Designing a nanobody against a Microbacteriaceae nucleotidyltransferase

The surface this nanobody covers is a stretch of beta strands and adjoining loops on a nucleotidyltransferase from Microbacteriaceae. It offers an exposed tryptophan, a few small hydrophobic side chains, some acidic residues and many arginines. Every structure and outcome here is computed, with effects judged from a predicted interface and none confirmed by experiment.

The target sequence, which may be one domain of the protein, is: MMLHDRVAVWLDERGVPRRLVYAGERYRVSDAPTVLPATPINEWTMHPTAGLGGGWRFQATTITGDCRVFDVRLDSARNEWVLVGTYE

The starting nanobody is: QVQLVESGGGLVQAGGSLRLSCAASGSISSIAMMGWYRQAPGKERELVAAIDTDDGETYYADSVKGRFTISRDNAKNTVYLQMNSLKPEDTAVYYCAALDIVSLGQYWGQGTQVTVSS

Predicted structure:
């Protein structure tokens, strides 16, 4: 799994993710996205995503039925969404 | 590259209607979402309406539901915003936007002014 890959995340009128573009594929969000907790700074939770802002976890599915869970966070300094985890 | 050209803005009295158009050109096969945002003086830019270019699913801000309708003409790669029952609080610069699959970012038009008088 590669952390910090760029993705596109489209947010609806309430600021909730509904679409994702990852690795050239269009995904439709297929569950109710949940907010990722802030990453606390302490010795057991230090990791490469500590400098990123708010994030989301959601399930998303391509038109061909490929389904994955995505963890994304906003790099607000660059106005870019980054993939911080993905699971099948 | 994607270029977006808006038209249809103007001055209208409260209760009136306007129809905004946004024509997309260039590398348009890579557009995933198209829509309209607006920004009034002193306020943040907000999503008004959007449409998925693949399945046609639409999204609307609560403040415009029932009054505004987004639609798309696939043959002309143009999206429209039909704005009915306009209110003074709809006064803003309206921007067309398109989410691009290749660049992973949004393209924006130059904006068109809509002014609704009492």
């Amino acid at each position: 799994m590669m952390l910090h890959d760029r993705v596109a995340v489209w947010l609806d009128e309430r600021g909730v993710p509904r679409r994702l573009v990852y690795a050239g594929e269009r995904y439709r969000v297929s569950d109710a996205p949940t907010v990722l907790p802030a990453t606390p700074i302490n010795e057991w939770t230090m990791h490469p995503t500590a400098g990123l802002g708010g994030g989301w976890r959601f399930q998303a599915t391509t038109i061909t039925g490929d389904c994955r869970v995505f963890d994304v966070r906003l790099d607000s300094a660059r106005n870019e969404w980054v993939l911080v985890g993905t699971y099948e | 590259q994607v270029q977006l050209v808006e038209s249809g803005g103007g001055l209208v009295q409260a209760g009136g209607s306007l129809r905004l158009s946004c024509a997309a050109s260039g590398s348009i096969s890579s557009i995933a979402m198209m829509g309209w945002y607006r920004q009034a003086p002193g306020k943040e830019r907000e999503l008004v309406a959007a449409i998925d270019t693949d399945d046609g699913e639409t999204y609307y801000a609560d403040s415009v539901k029932g009054r505004f309708t987004i639609s798309r003409d696939n043959a002309k790669n143009t999206v429209y915003l039909q704005m009915n029952s306009l209110k003074p609080e709809d006064t803003a610069v309206y921007y067309c936007a398109a989410l691009d699959i290749v660049s992973l970012g949004q393209y924006w038009g130059q904006g068109t002014q809509v002014t609704v008088s009492s």

Residues are numbered sequentially along each chain, without an antibody numbering scheme. At the start, the binder's Met33, Leu47, Ala50, Tyr59 and Leu99 gather around the target's Trp10. Acidic residues in its CDR2 loop face the target's Arg19 and Arg28, while CDR3 lies against Arg6, Val7, Ala8, Val21 and Arg26. Each mutation is made in the binder and compared with the running best, initially this starting design.

1. Ile101Thr: good idea or bad idea for binding? Good idea; predicted affinity rises. In CDR3, isoleucine rests against the target's Val21 and Arg26, and threonine keeps that packing, while the binder's Asp54 gains a salt bridge to Arg26. A smaller, more polar side chain may be a better neighbour for the charged arginine. This variant becomes the running best.

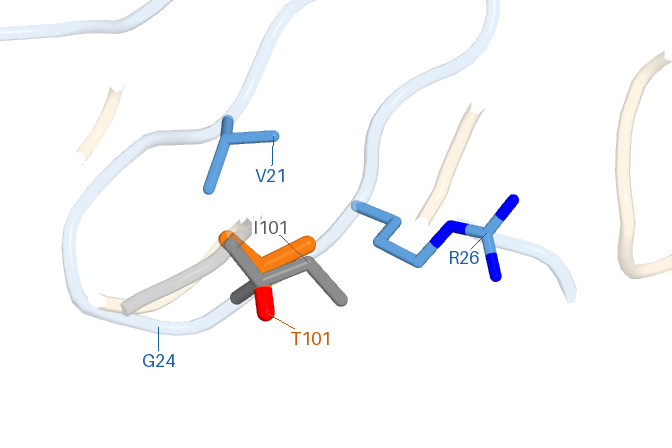
Ile101Thr beside the target's Val21, Gly24 and Arg26, with the old side chain gray, the new one orange and target residues blue. Only one of the repeated predictions is pictured each time, with dashes for its possible hydrogen bonds; the text counts only contacts that most of the models share.

2. Which better describes Tyr59Trp, a stronger binder than the running best or a weaker one? A stronger one, by prediction. The CDR2 tyrosine lies against the target's Trp10, Asp12 and Arg18 and hydrogen bonds to Arg19. Tryptophan instead packs on Trp10 and Arg19, and its broader ring plausibly suits these flat side chains. Nearby, the binder's Asp54 switches from Arg26 to Arg28, Asp55 settles against Arg28, and Met33 loses touch with Arg19. The running best now carries Ile101Thr/Tyr59Trp.

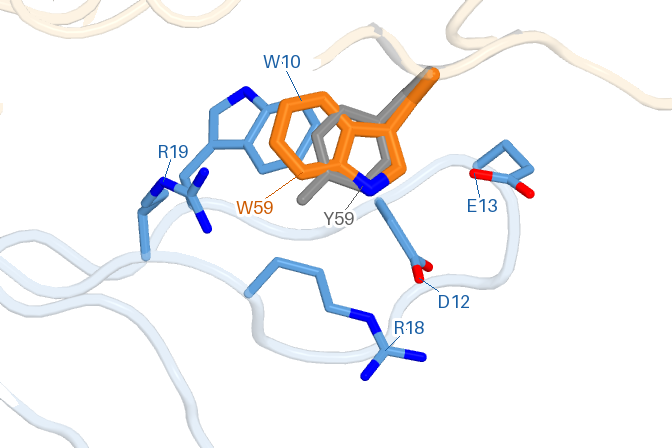
Tyr59Trp with the target's Trp10, Asp12, Glu13, Arg18 and Arg19.

3. Would ordering Thr101Ser give us a better binder? No, the prediction is an equivalent one. Serine still touches the target's Val21 but gives up threonine's packing on Arg26. That contact seems dispensable, and either small hydroxyl side chain serves here. Threonine stays.

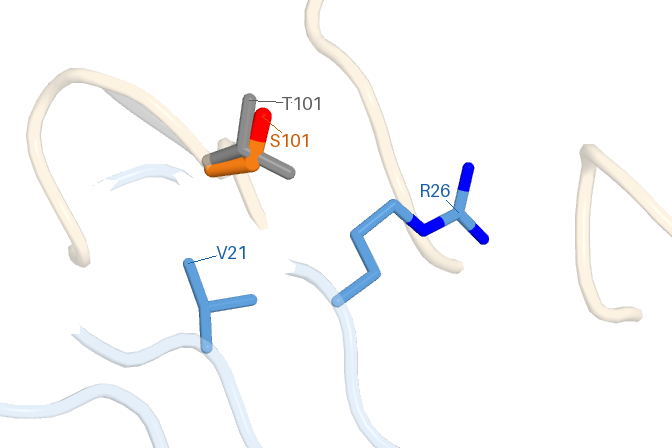
Thr101Ser with the target's Val21 and Arg26.

4. Which way does binding move with Met33Val? Sharply downward, in the model. This CDR1 residue touches the target's Trp10 both before and after, so the contacts alone do not explain the drop. Perhaps short, branched valine fits against the ring less well than long, flexible methionine.

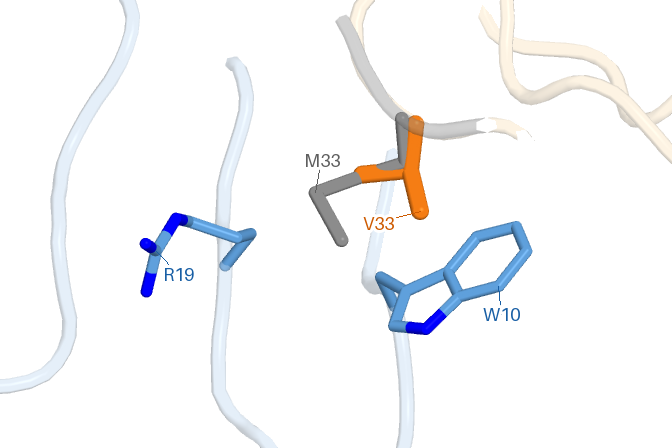
Met33Val with the target's Trp10 and Arg19.

5. Leu104Arg: keep or toss? Toss; predicted binding is far worse. The CDR3 leucine nestles among the target's Arg6, Val7, Ala8 and Val21, whereas the arginine variant has no reliable modelled placement. A positive charge is probably unwelcome on a largely hydrophobic patch bordered by another arginine.

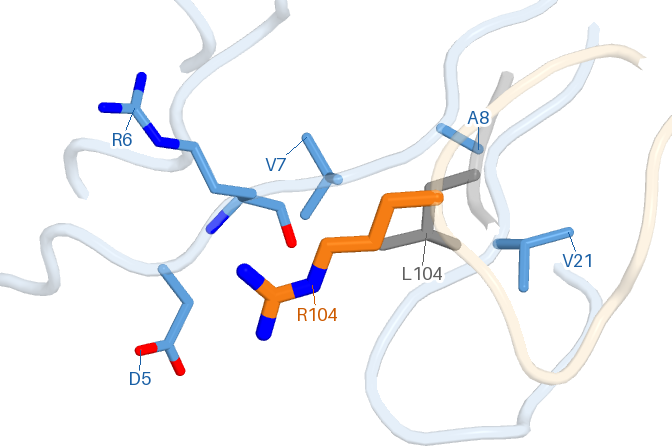
Leu104Arg with the target's Asp5, Arg6, Val7, Ala8 and Val21.

6. Is Asp54Glu a good idea or a bad one? Neither, really; computed binding holds steady. Aspartate forms a salt bridge from CDR2 to the target's Arg28, while the longer glutamate leans on Arg26 and Ile63 instead. Either the new packing compensates or that bridge contributes little. The running best keeps aspartate.

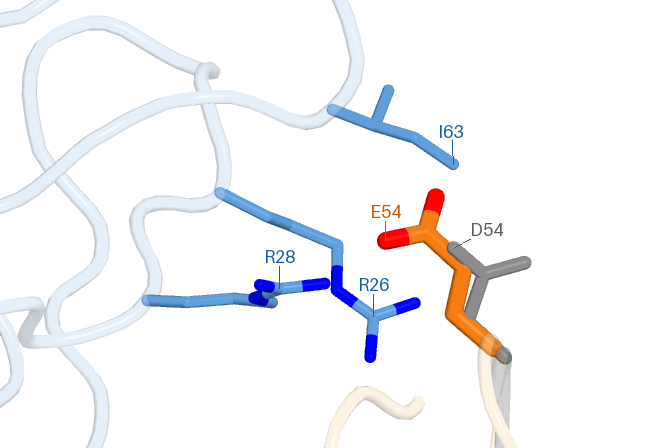
Asp54Glu with the target's Arg26, Arg28 and Ile63.

7. Is Ala50Phe a stronger binder or a weaker one? A much weaker one is predicted. Alanine, at the base of CDR2, sits directly against the target's Trp10, and with phenylalanine there is no convincing complex. Aromatic rings often pair well, but the small alanine probably leaves room that Trp10 needs.

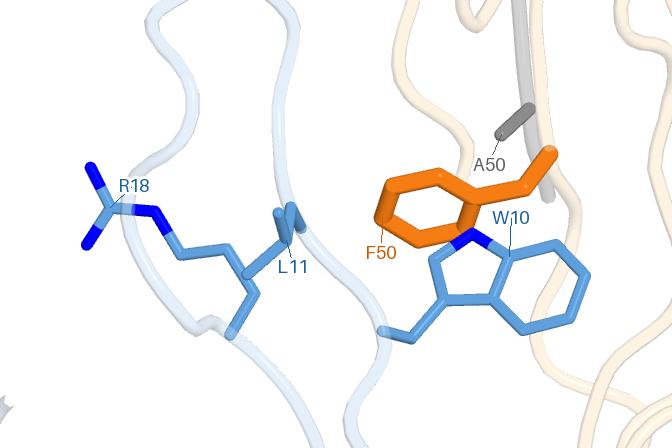
Ala50Phe with the target's Trp10, Leu11 and Arg18.

8. Would Leu104Ile buy us a better binder? No, we should expect a far worse one. Isoleucine still packs on the target's Arg6, Val7 and Ala8 and adds a backbone hydrogen bond to Arg6, but it misses Val21. The binder's Leu99 also leaves Trp10, and Ser103 loses its backbone bond to Arg6. New contacts from Met33 to Arg19 and Thr53 to Arg26 do not make up for it. With size and hydrophobicity essentially unchanged, the likely cause is where the side chain branches.

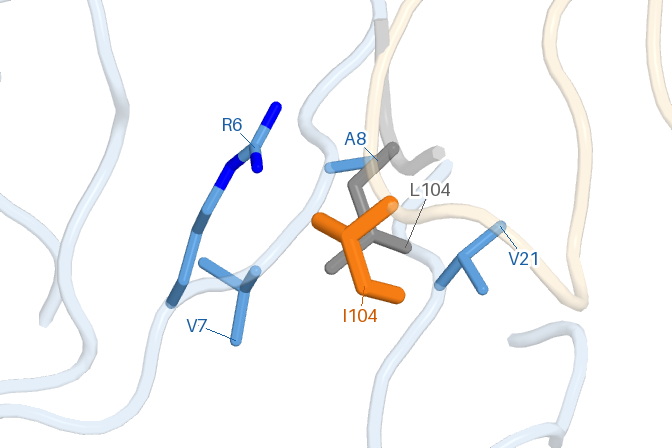
Leu104Ile with the target's Arg6, Val7, Ala8 and Val21.

9. In which direction does Leu104Val take binding? Steeply down, according to the prediction. Like isoleucine, valine holds the target's Arg6, Val7 and Ala8, with a backbone hydrogen bond to Arg6, yet falls short of Val21. Again the binder's Leu99 parts from Trp10 as Met33 meets Arg19. Both replacements branch close to the backbone, which suggests that leucine's more distant fork is what spans the patch and seats CDR3.

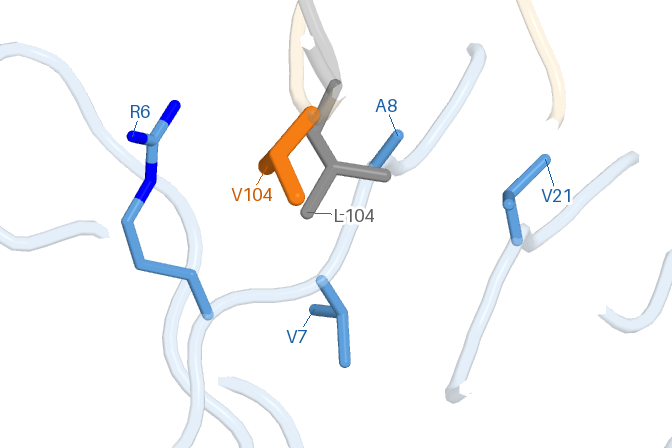
Leu104Val with the target's Arg6, Val7, Ala8 and Val21.

10. Do we keep or toss Asp52Asn? Toss it, since computed binding worsens greatly. In the running best, this CDR2 aspartate forms salt bridges with the target's Arg19 and Arg26. With asparagine, how the proteins meet becomes uncertain. The shape is nearly the same, so the missing negative charge is the likely reason.

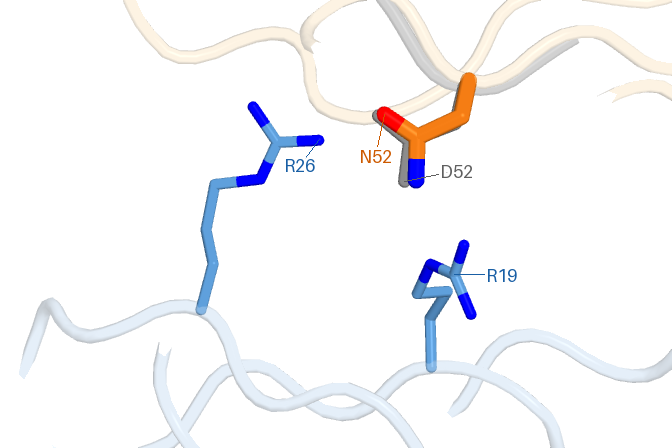
Asp52Asn, laid onto the earlier design's pose, with the target's Arg19 and Arg26.

11. How about Ile31Val, good idea or bad? Neither; predicted affinity is about the same. This CDR1 isoleucine only grazes the target's Arg26, and valine makes no lasting contact. The binder's Ala32 loses its backbone bond to Arg26, Asp54 trades its Arg28 bridge for packing on Arg26, Leu99 leaves Trp10, and Met33 reaches Arg19. Position 31 looks peripheral, and the neutral result warns us against blaming any one of these shifts for a drop elsewhere. Isoleucine remains.

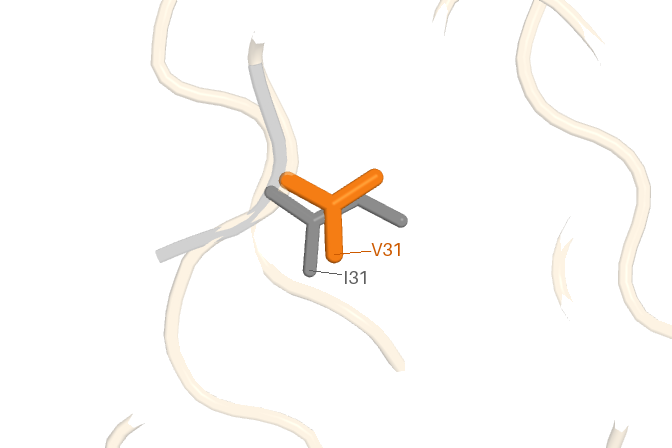
Ile31Val, with no target residue close enough to be drawn.

12. Should we call Asp52Val stronger or weaker than the running best? Far weaker, as modelled. Valine cannot reproduce aspartate's salt bridges to the target's Arg19 and Arg26, and no dependable binding arrangement emerges. Hydrophobic bulk appears to be no substitute for charge between these arginines.

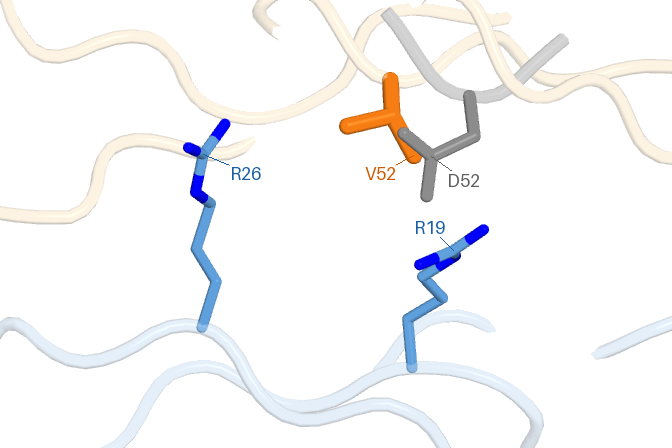
Asp52Val with the target's Arg19 and Arg26.

13. If we order Met33Glu, do we get a better binder? No, the forecast is a much worse one. Methionine's packing on the target's Trp10 gives way to a complex that cannot be placed with confidence. An acid might seem attractive on this arginine-rich target, but this position faces a ring. Taken with valine, the result suggests that it needs both length and nonpolar character.

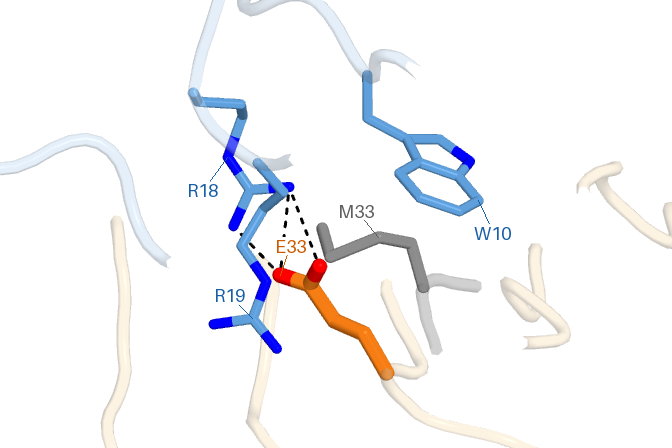
Met33Glu with the target's Trp10, Arg18 and Arg19.

14. Does Ala32Gln send binding up or down? Down, and by a large predicted margin. This CDR1 alanine lies against the target's Arg26 and hydrogen bonds to it through the backbone. The glutamine variant has no well-defined docking. Since glutamine has the same backbone groups, its larger side chain probably crowds the approach or reshapes the loop.

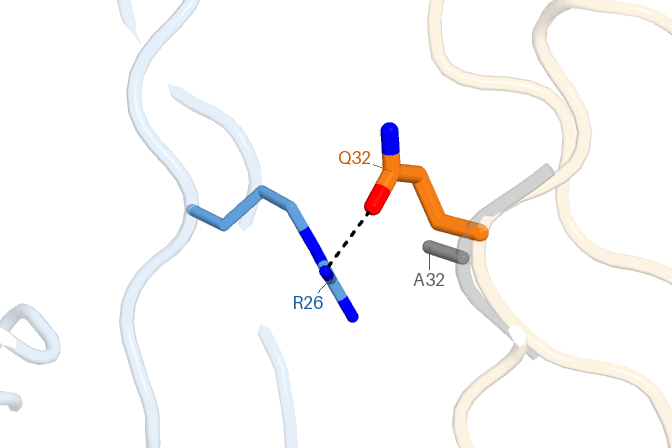
Ala32Gln with the target's Arg26.

15. Is Glu57Trp one to keep or one to toss? One to toss; modelled binding falls a long way. Glutamate makes a salt bridge from CDR2 to the target's Arg19, and with tryptophan the predicted complex is unreliable. A ring suits position 59 beside the same arginine, but here the lost charge, the added bulk or both seem costly.

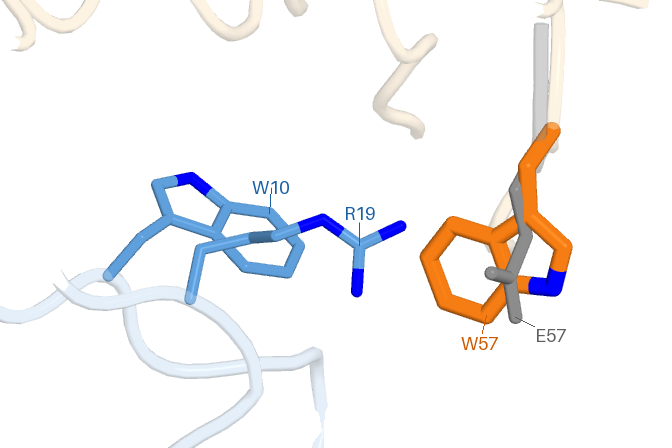
Glu57Trp, laid onto the earlier design's pose, with the target's Trp10 and Arg19.

16. Good idea or bad idea: Asp55Gln? Bad idea; expected affinity drops heavily. This CDR2 aspartate pairs with the target's Arg19 and Arg28 and also packs on Arg28. With glutamine, the binder finds no trustworthy position. A longer, neutral side chain can still hydrogen bond, but apparently cannot replace the attraction of opposite charges.

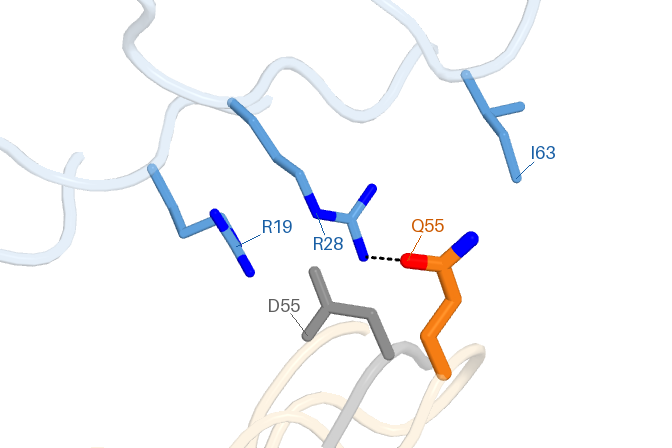
Asp55Gln with the target's Arg19, Arg28 and Ile63.

17. Does Asp52Ser make a stronger binder or a weaker one? A far weaker one, the model says. Serine removes the carboxylate that engages the target's Arg19 and Arg26, leaving the binding geometry unresolved. An amide, a hydrophobic group and a hydroxyl all fare badly here, which points to their shared lack of charge.

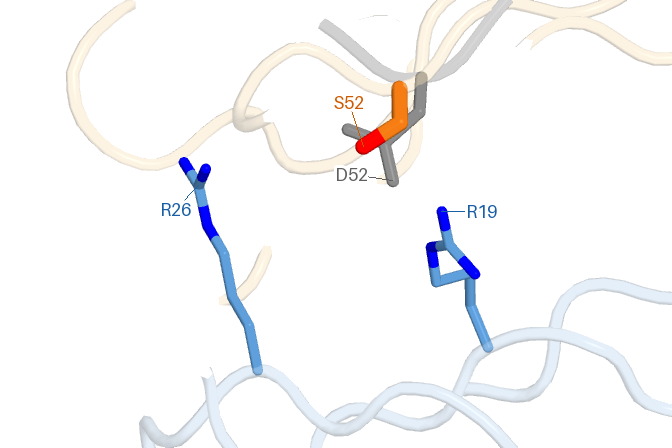
Asp52Ser with the target's Arg19 and Arg26.

18. Would an order for Ser103Trp deliver a better binder? No, a considerably worse one is predicted. The CDR3 serine makes a backbone hydrogen bond to the target's Arg6, whereas tryptophan only brushes that residue. The large ring may disturb the loop's approach while offering almost no packing in return.

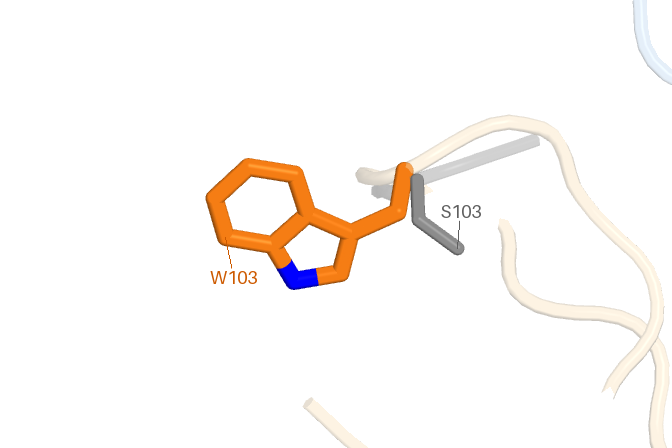
Ser103Trp, with no target residue close enough to be drawn.

19. What is the direction of change for Asp55Arg? Strongly downward, in predicted binding. Aspartate's salt bridges to the target's Arg19 and Arg28 are no longer possible, and no credible complex is found. Repulsion between arginines is plausible, but neutral glutamine also fares badly, so losing the acid may be enough.

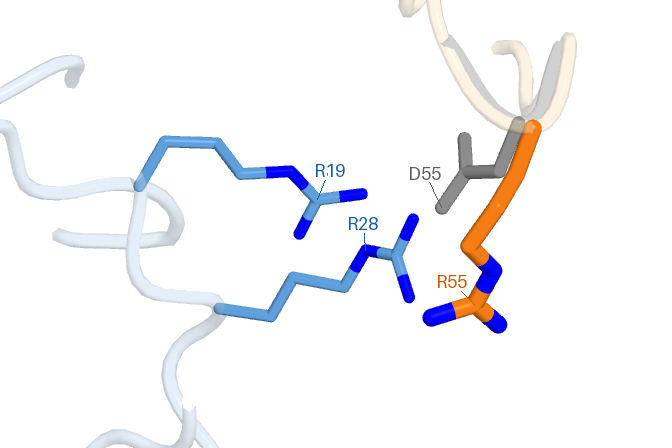
Asp55Arg, laid onto the earlier design's pose, with the target's Arg19 and Arg28.

The best design overall is Ile101Thr/Tyr59Trp, with a confidently modelled interface and far better predicted binding than the start.

Its sequence is: QVQLVESGGGLVQAGGSLRLSCAASGSISSIAMMGWYRQAPGKERELVAAIDTDDGETWYADSVKGRFTISRDNAKNTVYLQMNSLKPEDTAVYYCAALDTVSLGQYWGQGTQVTVSS

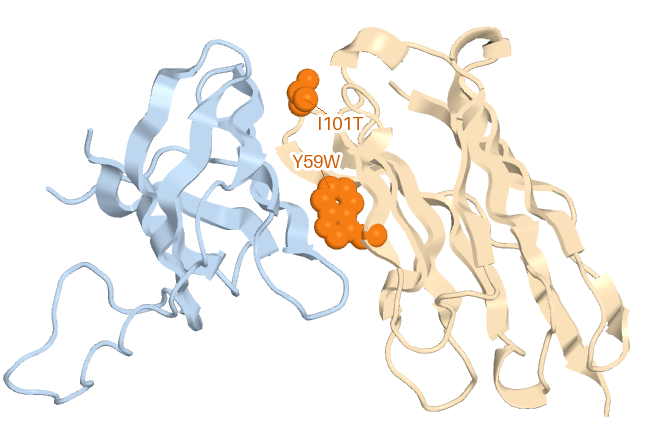
The whole final complex, with the target pale blue, the binder pale orange and the side chains that differ from the start as orange spheres.

So what does this target want from a binder? The predictions favor a close, largely nonpolar fit around its Trp10, with a long methionine at binder position 33, a small alanine at 50 and a broad tryptophan at 59. For its Arg19, Arg26 and Arg28, they favor acids at 52, 55 and 57, while 54 accepts either aspartate or glutamate. In CDR3, they favor threonine or serine at 101 and leucine at 104, reaching across to the target's Val21. Small residues are preferred at 32 and 103, where the binder's backbone meets Arg26 and Arg6, and position 31 tolerates a modest trim.

The changes to avoid, on these predictions, are removing the negative charge at 52, 55 or 57, adding bulk at 32, 50 or 103, and putting a charged or beta-branched side chain at 33 or 104.